# Reshaping a minibinder against a ThiS family protein

A lone histidine stands on a loop of the binding site, followed by a glutamine and a phenylalanine. Beside them lie largely nonpolar strands and a glycine-rich C-terminal tail. This surface belongs to a ThiS family protein from Planctomycetota, and an 83-residue minibinder meets it with two helices. All the complexes described here are models, and the outcomes are predicted from them rather than measured.

Target sequence: MHPSPARVNESTGDLQVLVFGPQAHSVGTDRLHIADVHVPITASSLLSKISDAYPDLAASIGLSRIAINHQFAAPEQLISLDDEIALVGLISGG

Starting binder: SPAERARLLVIDLVSLAEIIISAIEKAEAAGASAAKIEGLRDQLDFFKGLLQNNYDDMEKANALPVLSPDERRKMEDIIALPN

On binder helix 1, L9 and L13 lean against target F72, while D12 hydrogen-bonds to the target's tail. On helix 2, F46, F47 and L50 cover the target's strands and the loop from H70 to F72, flanked by polar contacts from binder Q43, N53 and D57. Each mutant is made from, and compared with, the best design so far, called the template. The starting binder is the first template.

## Mutant 1: L8→Y and L50→Q

Computed binding goes down sharply with L8→Y and L50→Q, and no reliable complex emerges. In the template, binder L8 only grazes target S92 and G94, whereas L50 nestles against target A67, Q71 and F72. A polar amide in that sheltered spot is the likelier problem, although the pair does not separate the two edits.

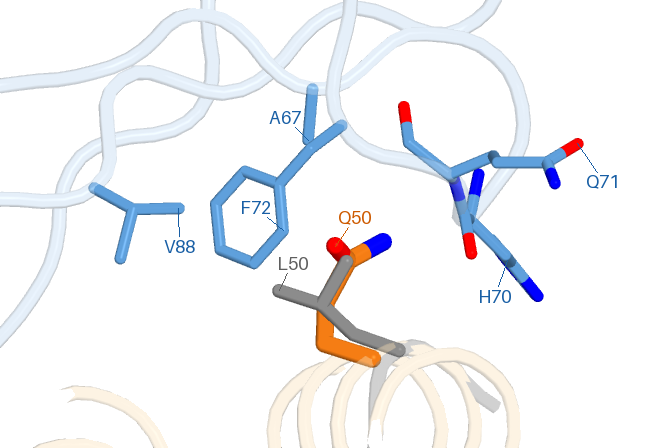
L50→Q laid onto the template's pose, with the old side chain in gray, the new one in orange and target A67, H70, Q71, F72 and V88 in blue. These views use one predicted model apiece and draw its polar contacts as dashes; the description keeps to bonds found in a majority of the models.

## Mutant 2: D12→S and L16→Q

With D12→S and L16→Q, the modelled interface holds about level, and the template stays. Binder D12 hydrogen-bonds to the backbone of target I91 and S92 and to the S92 side chain. Serine gives up those bonds, but binder Q16 forms one to the backbone of target G89. One grip on the tail may be compensating for the loss of another.

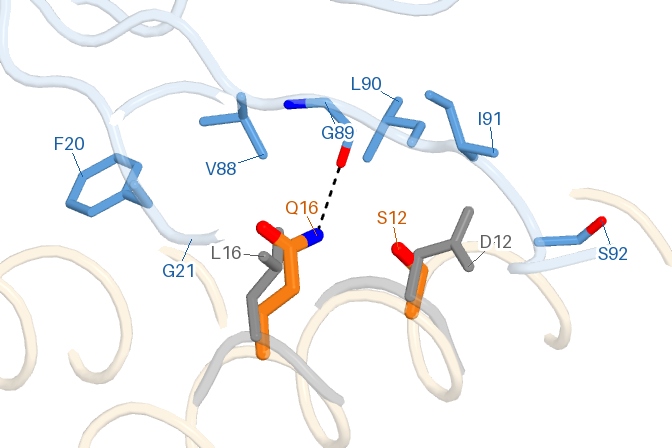
D12→S and L16→Q beside target F20, G21 and V88 through S92.

## Mutant 3: L16→V

L16→V makes the modelled interface deteriorate. Binder L16 lightly brushes target P22, V88, G89 and I91, and valine is similarly loose against target F20, G89 and I91. These contacts do not explain the loss, though valine's lower preference for helices could contribute.

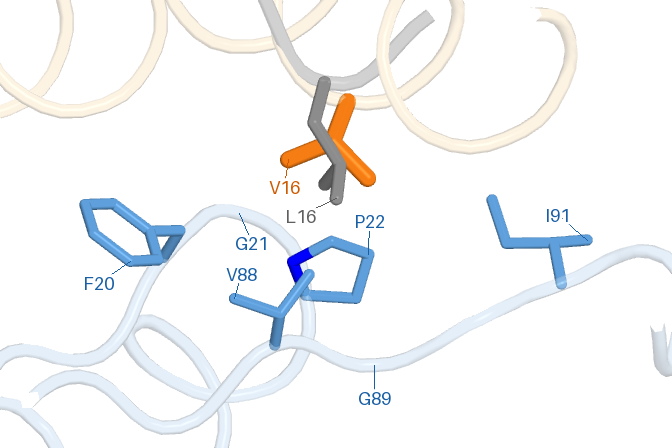
L16→V near target F20, P22, V88, G89 and I91.

## Mutant 4: L8→R

After L8→R, computed binding is essentially unchanged, so the edit is not kept. Arginine rests on target S92, which leucine only skims, while binder D57 loses its hydrogen bond to target Q71. Position 8 seems exposed enough to accept a long, charged side chain without profiting from it.

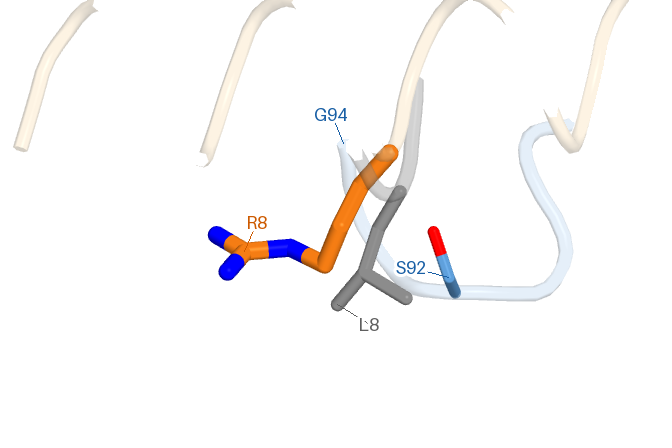
L8→R next to target S92 and G94.

## Mutant 5: D12→I and F46→L

Combining D12→I with F46→L sends computed binding far down, leaving the binder's placement uncertain. Isoleucine's side chain cannot make the hydrogen bonds that binder D12 offers the target's tail. Leucine also shrinks binder F46, which spreads over target L18, F20, A67, H70, E84 and A86. Either edit, or both, could be responsible.

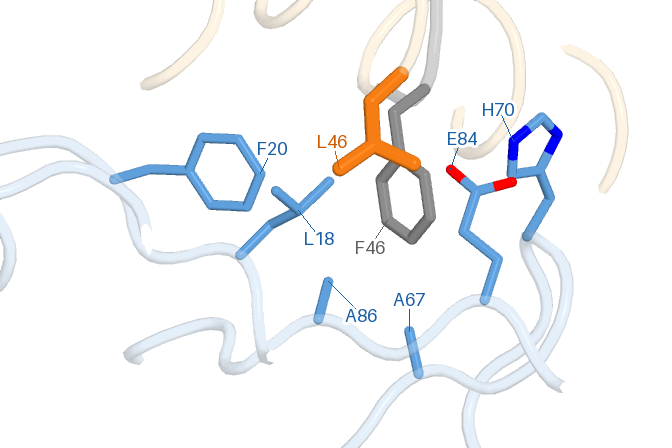
F46→L among target L18, F20, A67, H70, E84 and A86.

## Mutant 6: D12→L and F46→S

The modelled interface deteriorates severely under D12→L and F46→S, again without a dependable pose. A nonpolar side chain replaces the aspartate that engages target I91 and S92, and a small polar one replaces the ring lying on the target's strands. Each plausibly mismatches its surroundings, but their shares cannot be told apart.

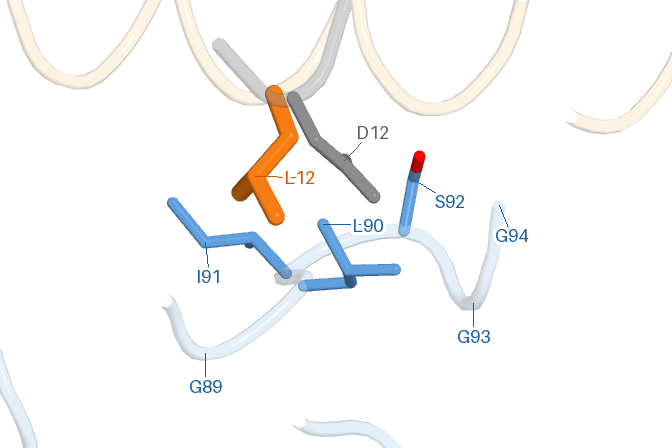
D12→L laid onto the template's pose, alongside target G89 through G94.

## Mutant 7: L50→D

On its own, L50→D drives computed binding steeply down. The model can no longer place the binder with confidence. Binder L50 normally fits against target A67, Q71 and F72, where a carboxylate would have to shed water with no positive partner in return. That cost probably adds to the loss of leucine's packing.

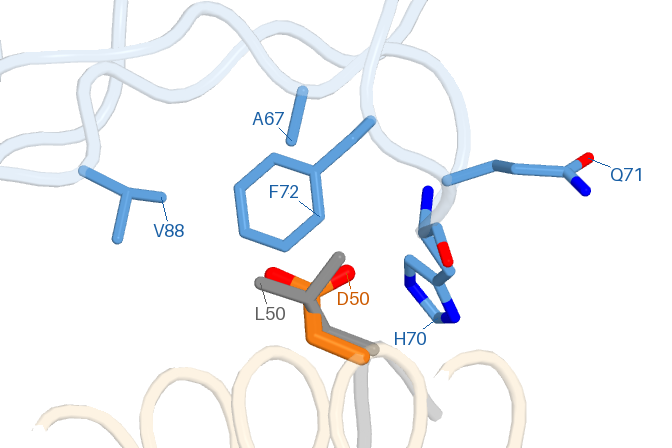
L50→D laid onto the template's pose, facing target A67, H70, Q71, F72 and V88.

## Mutant 8: D42→Q and D45→R

With D42→Q and D45→R, the modelled interface improves, and both edits enter the template. Binder D42 has no lasting contact, but glutamine hydrogen-bonds to target R31. Position 45 stays at the fringe of target H70. Elsewhere, binder L50 gains contact with H70, and binder D57 loses its bond to target Q71.

The new hydrogen bond is an appealing explanation, and removing negative charge near target E84 may also help. Neither edit is tested alone.

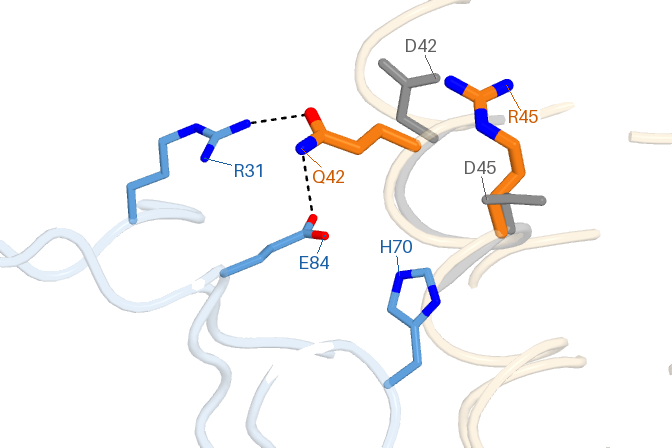
D42→Q and D45→R with target R31, H70 and E84.

## Mutant 9: L8→G and L50→F

L8→G together with L50→F brings computed binding down a long way. Binder F50 reaches target A67 and V88 as well as the histidine loop, but helix 1 loosens: G8 loses target S92, L9 loses target G94, D12 loses target L90 and L13 loses target F72. The larger ring may wedge the partners apart, or glycine may destabilize the helix. More contact at one position need not benefit the whole interface.

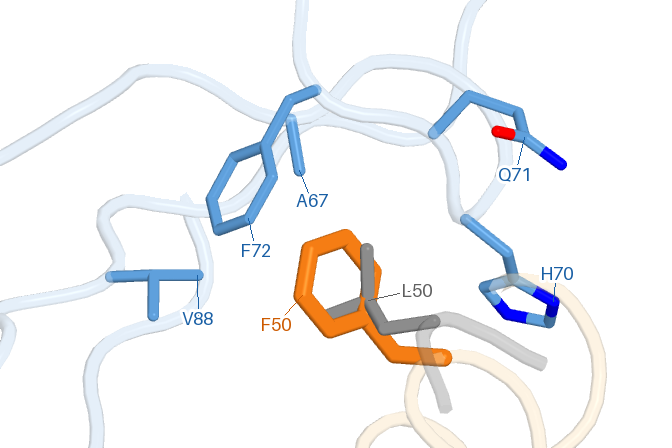
L50→F against target A67, H70, Q71, F72 and V88.

## Mutant 10: F46→E

The single edit F46→E causes a large deterioration of the modelled interface, and no trustworthy pose remains. Binder F46 covers nonpolar target L18, A67 and A86 and also touches target H70 and E84. Glutamate would presumably bury a negative charge there, close to another one.

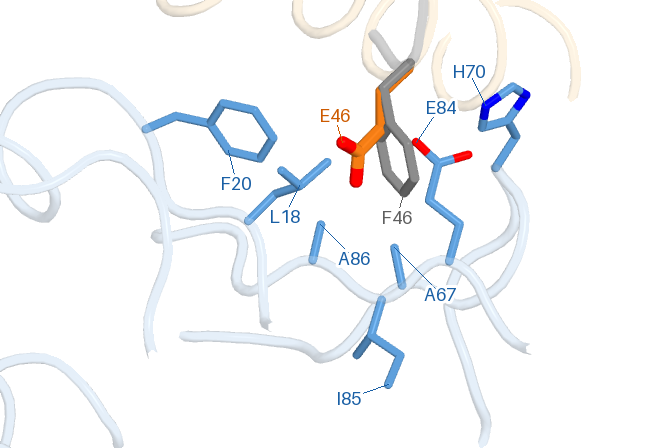
F46→E laid onto the template's pose, near target L18, F20, A67, H70, E84 and A86.

## Mutant 11: L13→F

Computed binding falls heavily with L13→F. Both side chains lie against target F72, but in the mutant binder L50 no longer does. The added bulk may disturb the way the two helices share that ring.

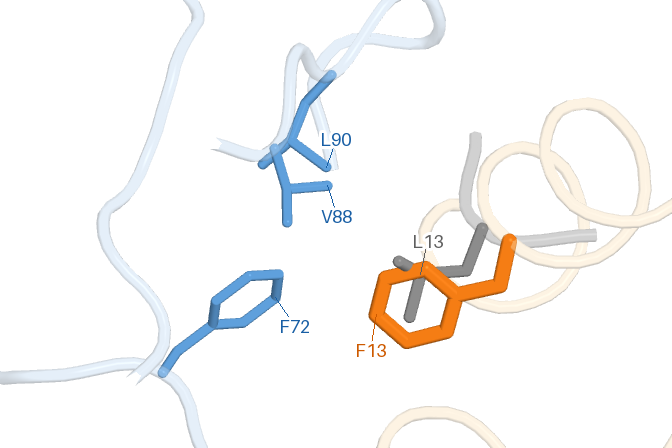
L13→F beside target F72, V88 and L90.

## Mutant 12: F47→Y and L50→T

When F47→Y accompanies L50→T, the modelled interface deteriorates greatly. Binder Y47 keeps target F20 but loses V88, and binder T50 keeps target H70 and F72 but loses Q71. A new hydrogen bond from the backbone of binder F46 to target H70 does not rescue the mutant. Both edits bring a hydroxyl into a nonpolar cluster, which may be costly at either position.

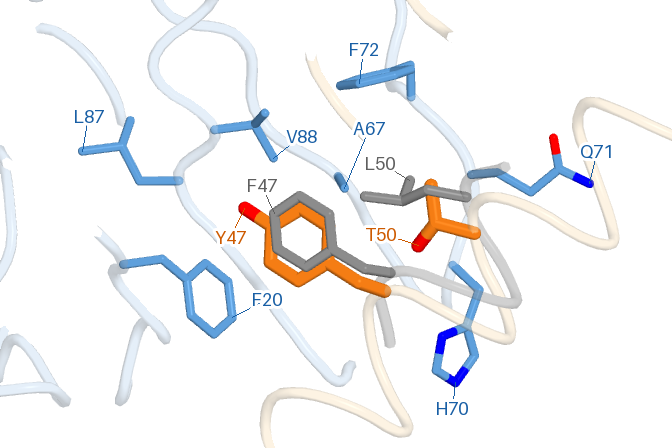
L50→T and F47→Y with target F20, H70, Q71, F72 and V88.

## Mutant 13: L9→Y and R45→I

Pairing L9→Y with R45→I lowers computed binding. Binder Y9 hydrogen-bonds to target R65 and the backbone of G94, but gives up leucine's contact with target F72. Binder I45, like arginine, hardly meets target H70. Exposed hydrogen bonds compete with water and may earn little, while losing the charge at position 45 could also matter.

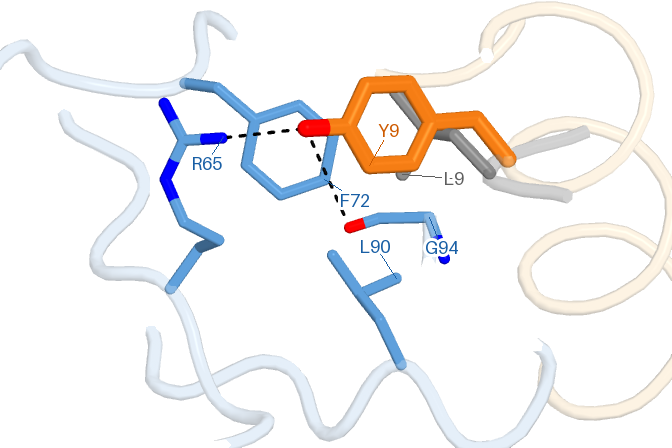
L9→Y near target R65, F72, L90 and G94.

## Mutant 14: D12→L and Q43→Y

With D12→L and Q43→Y, computed binding drops drastically, and the model finds no convincing arrangement. The edits remove the aspartate that holds the target's tail and the glutamine that lies on target F20 and hydrogen-bonds to target D30. Suspicion of nonpolar residues at binder position 12 grows, though each so far has come with a second edit.

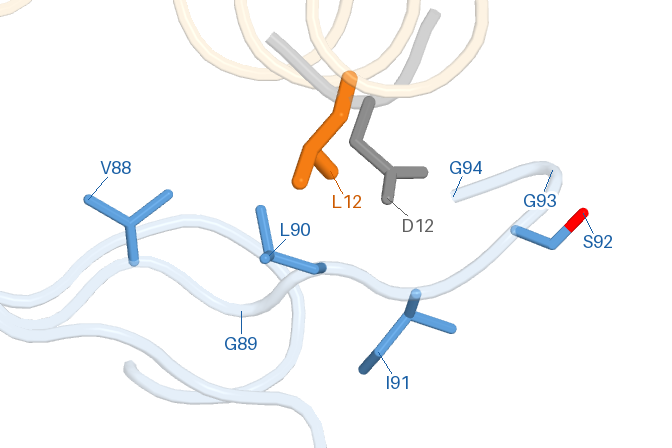
D12→L along target V88 through G94.

## Mutant 15: L8→K and N53→E

L8→K and N53→E make the modelled interface deteriorate sharply. Binder K8 keeps only a faint touch on target S92. Binder E53 loses asparagine's hydrogen bond to the backbone of target H70 and its close fit against Q71. Since arginine is tolerated at position 8, glutamate is the stronger suspect: unlike an amide, its charged side chain cannot donate a hydrogen bond to a backbone carbonyl.

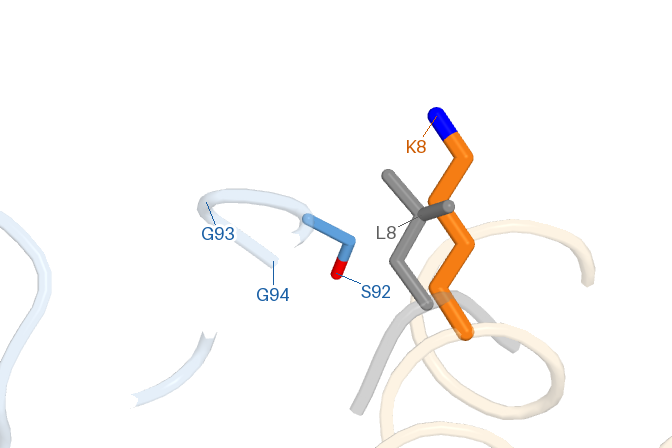
L8→K next to target S92, G93 and G94.

## Mutant 16: G39→N and N53→Q

Computed binding goes up with G39→N and N53→Q, and this mutant becomes the template. Where glycine makes no consistent contact, binder N39 hydrogen-bonds to target D30 and R31. Binder Q53 stays against target Q71 and shifts its hydrogen bond from the backbone of H70 to that of F72. Amides can both donate and accept hydrogen bonds, which may suit these polar edges, although the gain belongs to the pair.

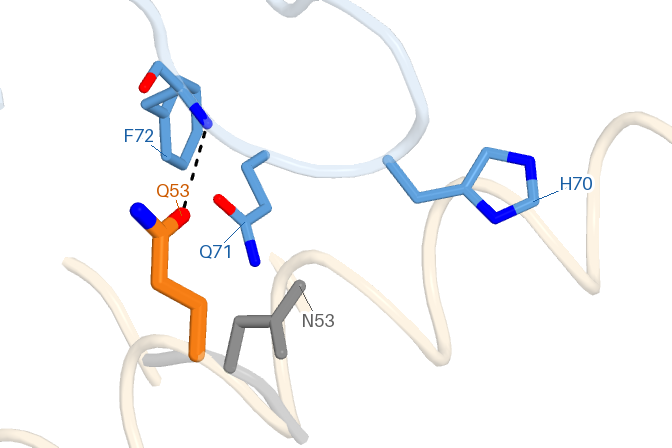
N53→Q beside target H70, Q71 and F72.

## Mutant 17: D12→W

Under D12→W alone, the modelled interface deteriorates severely, leaving no credible pose. Tryptophan is probably too bulky to sit against target L90, I91 and S92, and its side chain cannot accept hydrogen bonds as aspartate does. This time the loss traces to binder position 12 itself.

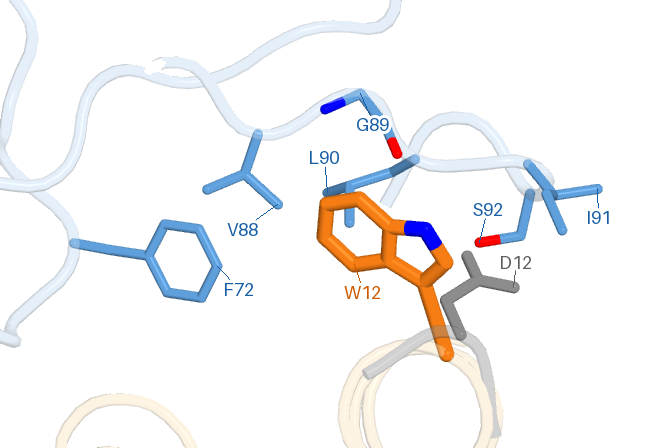
D12→W laid onto the template's pose, with target F72 and V88 through S92.

## Mutant 18: F46→V

F46→V raises computed binding by a wide margin and joins the template. Valine gives up the ring's contacts with target L18, A67, E84, I85 and A86, keeps H70 and picks up F20. Meanwhile, binder Q42 settles against target L18.

The narrower footprint does not by itself explain the gain. A compact nonpolar side chain may let helix 2 seat more comfortably, without the charge that glutamate brings. The result also hints that D12→I, more than the loss of the ring, is the trouble in mutant 5.

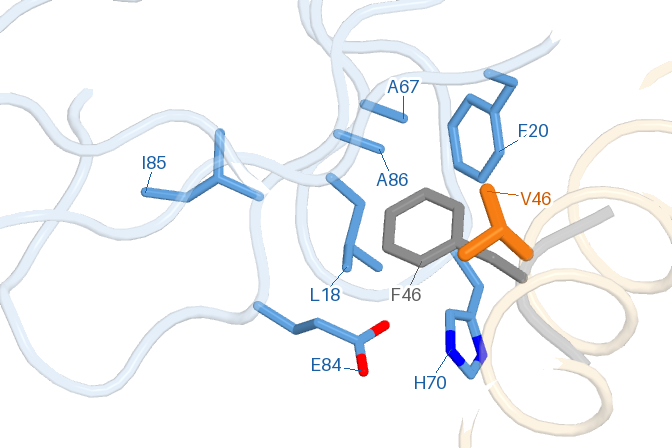
F46→V among target L18, F20, A67, H70, E84 and A86.

## Mutant 19: L9→D

L9→D leaves computed binding about where it is, and the template keeps leucine. Binder L9 lies against target F72, L90 and G94, whereas aspartate merely skirts target R65 and L90. Binder L13 gains contact with L90, which, along with the nearby positive charge of R65, may offset the lost packing.

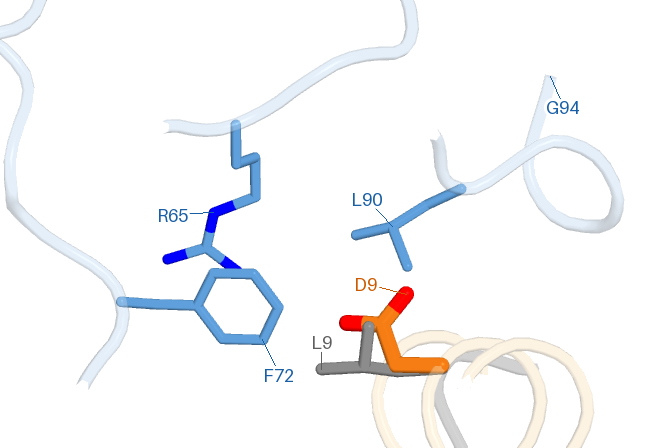
L9→D near target R65, F72, L90 and G94.

## What this target wants from a binder

The best design is mutant 18, which carries G39→N, D42→Q, D45→R, F46→V and N53→Q. Its interface is modelled with confidence, and its predicted binding is far better than that of the starting binder.

Final binder: SPAERARLLVIDLVSLAEIIISAIEKAEAAGASAAKIENLRQQLRVFKGLLQQNYDDMEKANALPVLSPDERRKMEDIIALPN

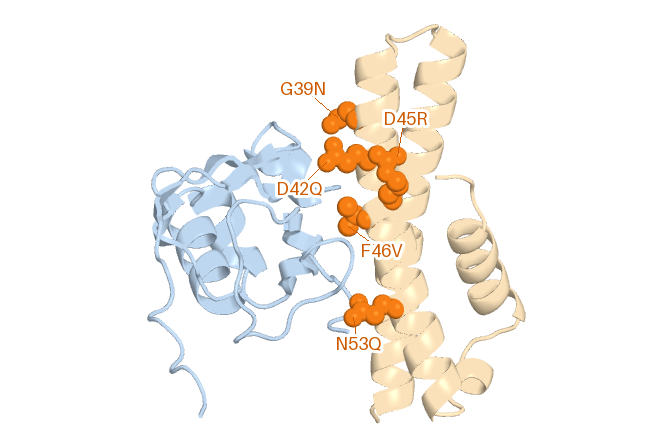
The whole final complex, with the target in pale blue, the binder in pale orange and the side chains that differ from the start as orange spheres.

The predictions favor a nonpolar core of carefully limited size. Binder L13 and L50 share target F72, F47 covers target F20 and V88, and valine at 46 does much better than phenylalanine. Negative charge at 46 or 50 and an aromatic ring at 13 are strongly disfavored. Every replacement of L50 fares badly, though only aspartate is tested alone.

Against the target's tail, they favor a small polar side chain at binder position 12. Aspartate bonds to target I91 and S92, serine is tolerated alongside binder Q16, and every mutant with a bulky nonpolar residue here does far worse. Leucine is preferred to valine at 16, while positions 8 and 9 are more forgiving, accepting arginine and aspartate respectively.

Around the core, the predictions favor neutral amides: binder N39, Q42 and Q43 toward target D30, R31 and E84, and binder Q53 toward the backbone of the histidine loop. Since that evidence comes from paired edits, it supports the polar rim as a whole more firmly than any single residue in it.